Q: The target is Protein 5.3 from Escherichia phage T7: MNERHLTGAASEMLVAYKFTKAGYTVYYPMLTQSKEDLVVCKDGKFSKVQVKTATTVQTNTGDAKQVRLGGCGRSEYKDGDFDILAVVVDEDVLIFTWDEVKGKTSMCVGKRNKGIKL

The starting nanobody, numbered sequentially, is: QVQLVESGGGLVQAGGSLRLSCAASGRTADRYSIGWFRRAPGKEREFVATILAVLGREFYTDSVKGRFTISRDHAKNTVSLQMNSLRPEDTAVYYCAATKGLSGYDKEEEYAYWGQGTRVTVSA

The two are predicted to dock like this:
Amino acid sequence: MNERHLTGAASEMLVAYKFTKAGYTVYYPMLTQSKEDLVVCKDGKFSKVQVKTATTVQTNTGDAKQVRLGGCGRSEYKDGDFDILAVVVDEDVLIFTWDEVKGKTSMCVGKRNKGIKL
Amino acid sequence: QVQLVESGGGLVQAGGSLRLSCAASGRTADRYSIGWFRRAPGKEREFVATILAVLGREFYTDSVKGRFTISRDHAKNTVSLQMNSLRPEDTAVYYCAATKGLSGYDKEEEYAYWGQGTRVTVSA
């Protein structure tokens, strides 16, 4: 389980790296006013990217990787906040569409929420 | 909400080529991954190829790798399947389909919208 403040910064760097290798141009918001962490562009299409680092949690069936997307029964995000969720699991980046995650307050990545490896 | 129309089917001799086209319409059509499935006579519908809405990553069933190429024209909202080196066993009705998800790209049950199908016949 990664508990350091630097984990978020490292995860954003890894996501930027993976998108760059996949042929995207990566843009960072100049100021912290926007919800998305990155914007990526390929073939003239811009996509807002939110980055989350999965944490290991114990479940009845063993370890699971989880991301938090809200609290107190309320999702933190609304339509338009991002187009892609990039979840960092160890050294891998799994991507999900907004439609796959909208309305969730948390998500376990695994068999049902596999995403696609970037 | 998404409507799909296939075209480009027909009769071709073994070794020949065909290009199928899938025109996608609807306000959010660009958010969907588009896949091709086929149903041969007397068989169940099977996955052929998909191009993801994100990354533009292409996936192919093993029997068509190296022969078929899927591509997407975002400006026209069309997805094409270029089928080269056709074999009689490629004879089928080909369907395009749309899904919101990424990881279930090869599962027909994950696709919400389907075209009417276009028939491809490959003669020996």
């Amino acid at each position: 389980m990664n508990e350091r403040h630097l984990t978020g910064a490292a995860s954003e760097m890894l996501v930027a790296y993976k998108f760059t290798k996949a042929g995207y141009t990566v843009y960072y918001p100049m100021l912290t006013q926007s919800k998305e962490d990155l914007v990526v562009c390929k073939d003239g299409k811009f996509s807002k990217v939110q980055v989350k680092t999965a944490t290991t949690v114990q479940t009845n069936t063993g370890d699971a990787k989880q991301v938090r997307l809200g609290g107190c029964g309320r999702s933190e995000y609304k339509d338009g906040d991002f187009d892609i969720l990039a979840v960092v699991v160890d050294e891998d980046v799994l991507i999900f569409t907004w439609d796959e995650v909208k309305g969730k307050t948390s998500m376990c990545v695994g068999k049902r929420n596999k995403g696609i490896k970037l | 909400q998404v409507q799909l129309v296939e075209s480009g089917g027909g009769l071709v001799q073994a070794g020949g080529s065909l290009r199928l086209s899938c025109a996608a319409s609807g306000r959010t059509a660009d958010r969907y991954s588009i896949g091709w499935f086929r149903r041969a006579p007397g068989k169940e519908r099977e996955f052929v190829a998909t191009i993801l809405a994100v990354l533009g990553r292409e996936f192919y069933t093993d029997s068509v790798k190296g022969r078929f190429t899927i591509s997407r024209d975002h400006a026209k909202n069309t997805v094409s399947l270029q089928m080269n080196s056709l074999r009689p066993e490629d004879t089928a009705v080909y369907y395009c389909a749309a899904t919101k998800g990424l990881s279930g790209y090869d599962k027909e049950e994950e696709y919400a919208y389907w075209g009417q199908g276009t028939r491809v016949t490959v003669s020996a």

A: All structures and outcomes here are computed predictions, unverified by measurement.

Q: Could R31K+L102I boost binding to the target?

A: No, it likely reduces binding, so the starting design remains the incumbent. The binder's Arg31, in CDR1, only grazes target Asp99, but its Leu102, in CDR3, nestles against target Ile95, Phe96, Thr97 and Ile116. The variant cannot be placed reliably, and neither replacement can be blamed alone.

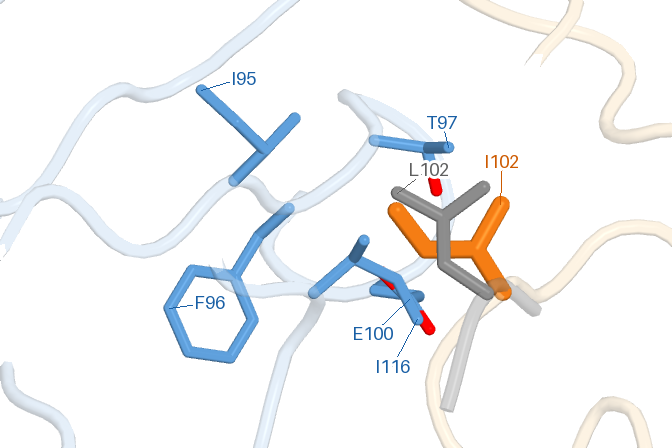
L102I is shown with the old side chain gray, the new one orange, and target Ile95, Phe96, Thr97, Glu100 and Ile116 blue. These views use one predicted model apiece and draw its polar contacts as dashes; some don't hold up in repeat predictions, and the text doesn't count them.

Q: Does S103Y make this a weaker binder?

A: Yes, it is predicted to be far weaker. The binder's Ser103, in CDR3, lies against Gly115 in a target loop. Tyrosine may be too bulky there, though no dependable pose confirms this.

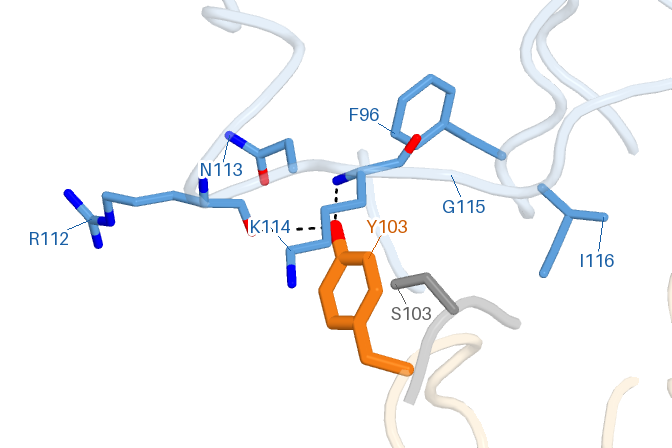
S103Y is shown with target Phe96 and Arg112 through Ile116.

Q: Does V54P+R57M give the target a stronger partner?

A: Yes, a stronger predicted partner, and the new incumbent. In CDR2, Pro54 keeps valine's contact with target Ile84 but loses Ile95. Met57 trades arginine's hydrogen bond to the target's Lys117 backbone for packing against Ile116. Binder Leu55 also gains target Phe19 and Ile84 while leaving Leu118. A better nonpolar fit may explain the pair's gain.

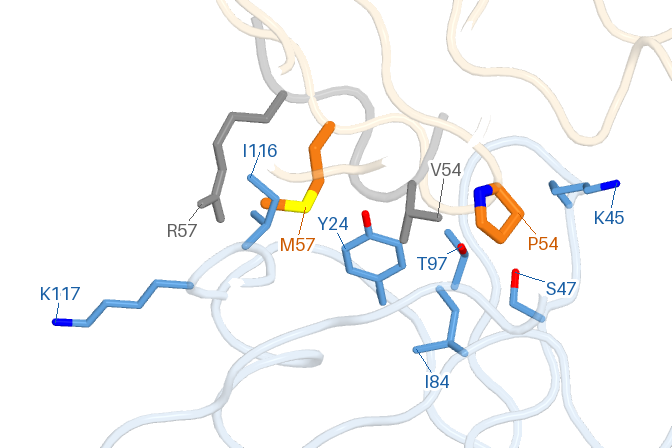
V54P+R57M is shown with target residues including Ile84, Ile116 and Lys117.

Q: Does T28D+K100R loosen the binder's hold?

A: No, the modelled hold is about the same, and the incumbent stays. Binder position 28, in CDR1, makes no lasting contact either way. In CDR3, Arg100 adds a backbone hydrogen bond to target Thr97 but otherwise mimics lysine, forming a salt bridge with target Asp99 near the like-charged target Lys102.

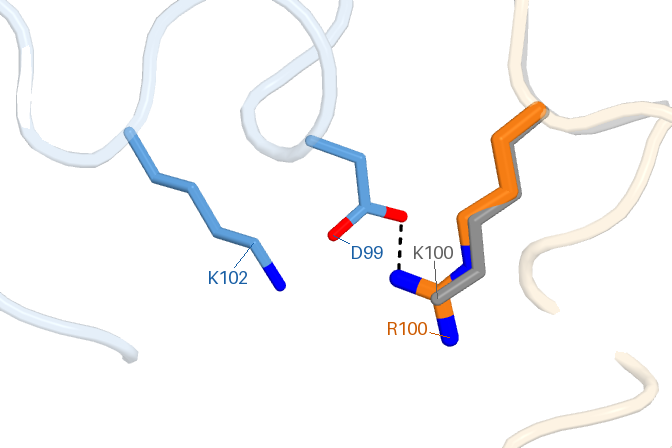
K100R is shown with target Asp99 and Lys102.

Q: What is the net effect of S103T?

A: A net loss in predicted binding. Where serine rests against target Gly115, threonine hydrogen-bonds to that residue's backbone and touches Lys114. Meanwhile, binder Arg31 loses a salt bridge to target Asp79. With tyrosine also unfavorable, this position seems to prefer a small side chain.

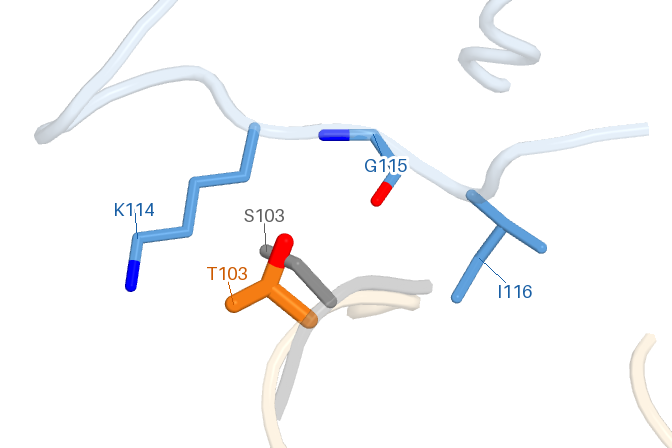
S103T is shown with target Lys114, Gly115 and Ile116.

Q: Does K100R+L102I undermine what the incumbent does well?

A: No, it is predicted to keep pace, though it is not carried forward. Binder Arg100 preserves the salt bridge to target Asp99, and Ile102, similar in size and character to leucine, keeps most of its packing. Binder Ser103 gains hydrogen bonds to target Glu100, perhaps offsetting lost contacts with target Asp79 and Lys45.

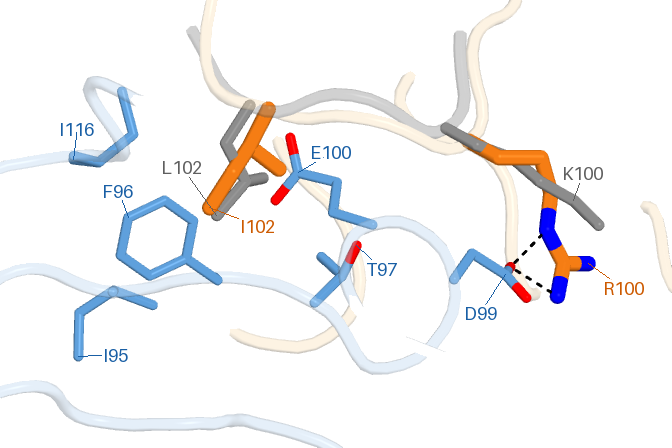
K100R+L102I is shown with target Ile95 through Thr97, Asp99, Glu100 and Ile116.

Q: Could L102T boost binding?

A: Yes, it likely does, and this variant becomes the incumbent. Threonine gives up leucine's packing along the target strand from Ile95 to Thr97, but still touches Ile116 and adds a hydrogen bond to target Glu100 alongside the existing backbone one. Pairing a hydroxyl with that carboxylate may outweigh the lost packing.

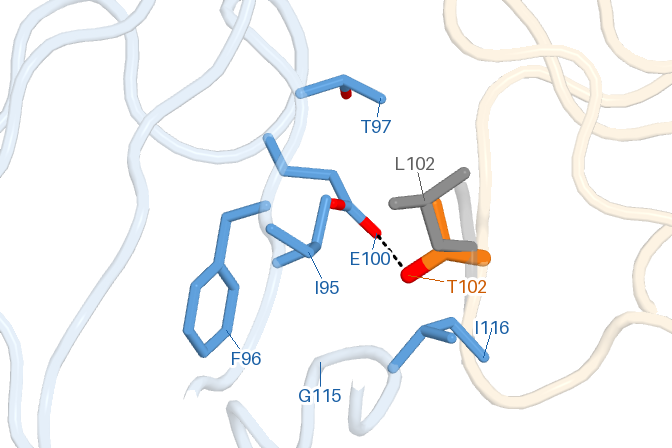
L102T is shown with target Ile95 through Thr97, Glu100, Gly115 and Ile116.

Q: Does T102I make the binder weaker?

A: No, predicted binding is essentially unchanged, so Thr102 stays. Isoleucine loses the extra hydrogen bond to target Glu100 but recovers the strand packing, and salt bridges appear elsewhere. These changes seem to balance.

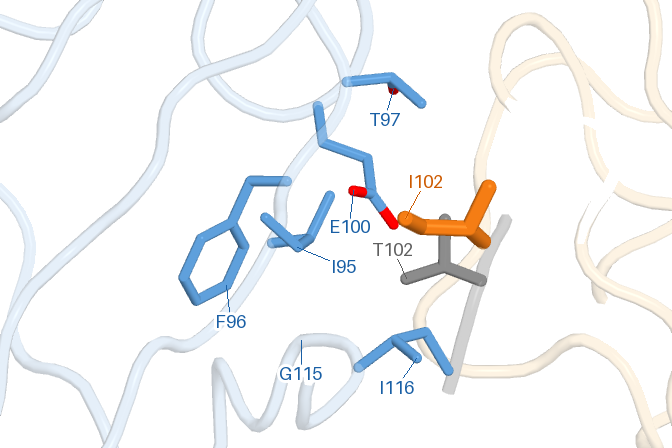
T102I is shown with target Ile95 through Thr97, Glu100, Gly115 and Ile116.

Q: Does R31H+L55Y give the target a stronger partner than the incumbent?

A: No, a far weaker one is predicted, with no trustworthy pose. In the incumbent, Arg31 pairs with target Asp79, while Leu55 sits among target Phe19, Tyr24, Ile84 and Ile95. Mostly neutral histidine could forfeit the salt bridge, and tyrosine could crowd the hydrophobic patch, but their effects cannot be separated.

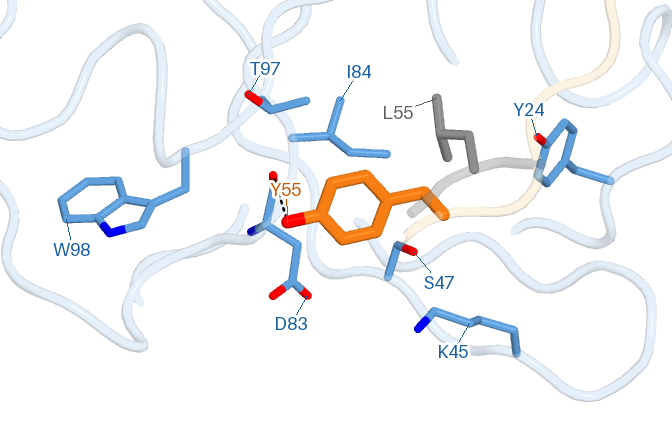
L55Y is shown with target residues including Tyr24, Asp83 and Ile84.

Q: Does D30G+T102I reduce how well the binder holds on?

A: Yes, the computed hold is greatly reduced. Ile102 again trades a hydrogen bond for strand packing. Since that alone is neutral, suspicion falls on D30G, although this CDR1 position has no stable target contact before or after. Glycine's flexibility may act indirectly: binder Leu52 and Met57 both lose target Ile116, and binder Leu55 loses Ile95.

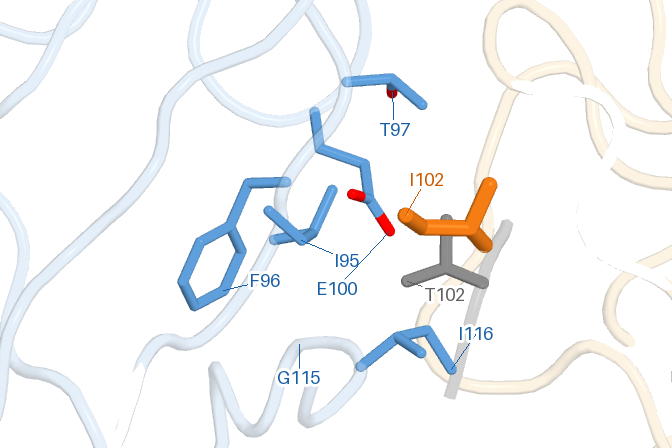
T102I is shown beside target Ile95 through Thr97, Glu100, Gly115 and Ile116.

Q: What is the net effect of E110K?

A: No net effect is predicted, so the incumbent stays. Neither side chain at this CDR3 position consistently reaches the target, which probably explains why reversing the charge matters so little.

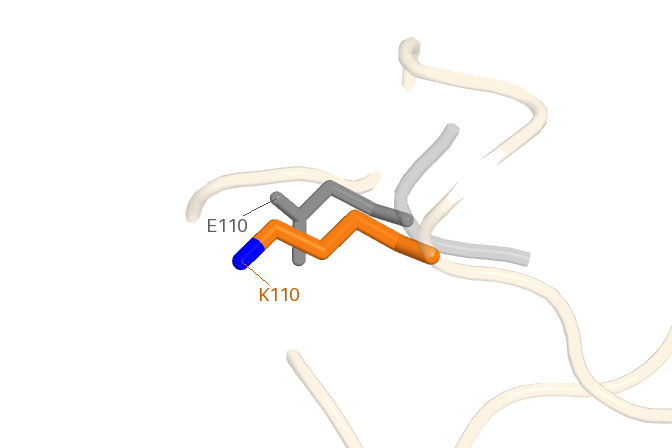
E110K is shown with no target residue close enough to draw.

Q: Does M57L+T102Y undermine the incumbent's strengths?

A: No, it is predicted to build on them and becomes the incumbent. Tyr102 loses threonine's extra hydrogen bond but keeps the backbone one, and spans target Ile84, Ile95, Phe96, Thr97 and Ile116. Binder Ser103 gains hydrogen bonds to target Glu100. Leu57 only brushes the target, where methionine lay against Ile116. The ring's broad coverage is a plausible explanation, but neither replacement is tested alone.

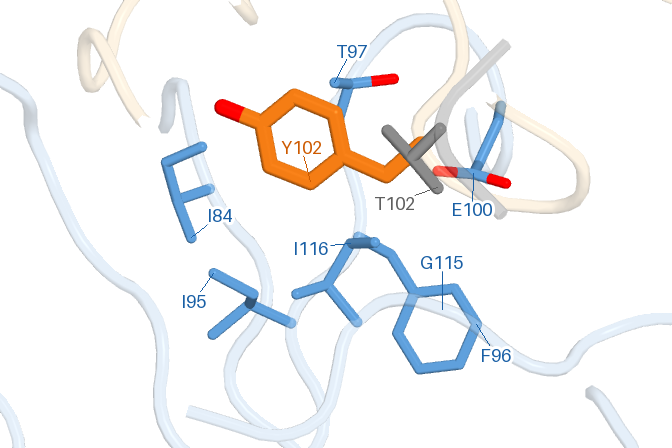
T102Y is shown with target residues including Ile84, Ile95 through Thr97, and Ile116.

Q: Could F59Y boost binding?

A: No, binding likely stays level, and Phe59 is kept. Either ring at this CDR2 position leans on target Ile116, and the added hydroxyl finds no target partner.

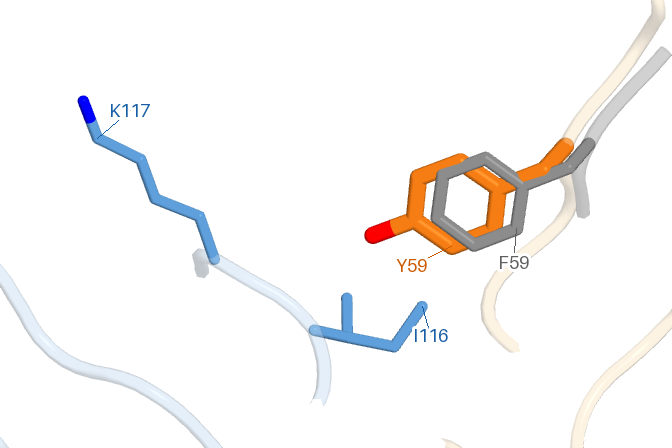
F59Y is shown with target Ile116 and Lys117.

Q: Does K100R+Y102I make this a weaker binder?

A: Yes, far weaker in the prediction. Binder Ile102 lacks tyrosine's contacts with target Ile84 and Phe96, while Arg100 keeps the salt bridge but loses the backbone hydrogen bond to target Thr97. Binder Leu52 and Phe59 also leave target Ile116. Earlier variants tolerate K100R, so losing the ring is the likelier cause, though it is not isolated.

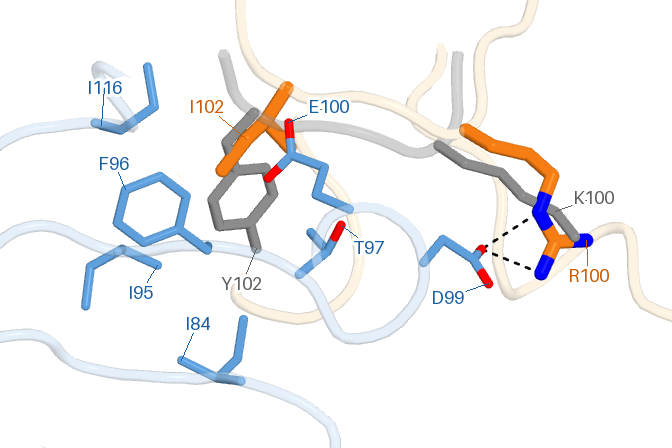
K100R+Y102I is shown with target residues including Ile84, Phe96, Thr97 and Asp99.

Q: Does F59W+G101S loosen the hold?

A: No, the expected hold is about the same, so neither replacement is kept. Binder Trp59 meets target Ile116 as phenylalanine does. In CDR3, Ser101 hydrogen-bonds to target Glu100, which glycine scarcely reaches, and binder Asp106 gains a salt bridge to target Lys114. The contacts do not explain why no gain follows.

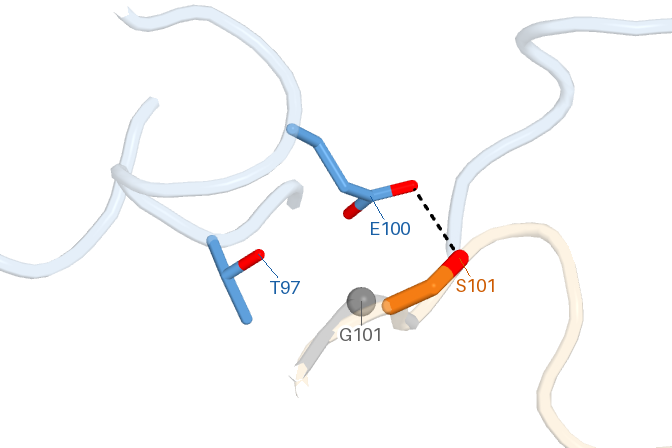
G101S is shown with target Thr97 and Glu100.

Q: Which design is best overall?

A: The one carrying V54P+R57L+L102Y. It is predicted to bind far better than the start, with moderate confidence in its modelled interface: QVQLVESGGGLVQAGGSLRLSCAASGRTADRYSIGWFRRAPGKEREFVATILAPLGLEFYTDSVKGRFTISRDHAKNTVSLQMNSLRPEDTAVYYCAATKGYSGYDKEEEYAYWGQGTRVTVSA

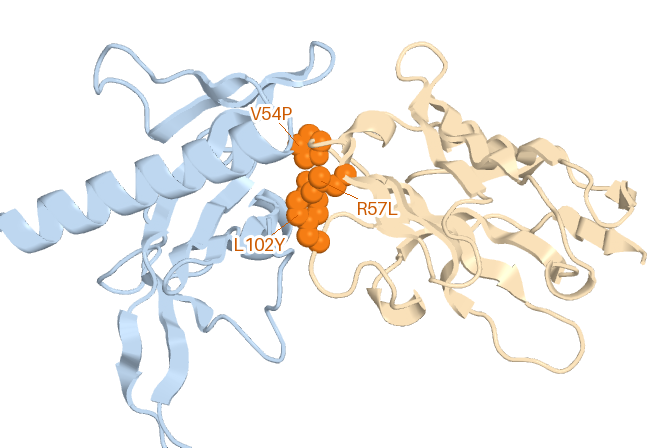
The final complex shows the target in pale blue, the binder in pale orange, and side chains that differ from the start as orange spheres.

Q: What does this target want from a binder?

A: The predictions favor nonpolar packing supported by polar anchors. In CDR2, that means compact Pro54 against target Ile84, aliphatic Leu55 among target Phe19, Tyr24 and Ile84, and both Leu52 and an aromatic residue at 59 against target Ile116.

In CDR3, they favor a positive side chain at 100 facing target Asp99, and a small serine at 103 bonding to target Glu100 and the backbone of Lys114 and Gly115. Binder position 102 accepts threonine's hydrogen bonding or isoleucine's packing, but the best predicted design has a broad tyrosine there, together with Leu57.

They argue against enlarging binder Ser103, and against R31H+L55Y, D30G+T102I and K100R+Y102I. Extra contacts alone do not guarantee better predicted binding.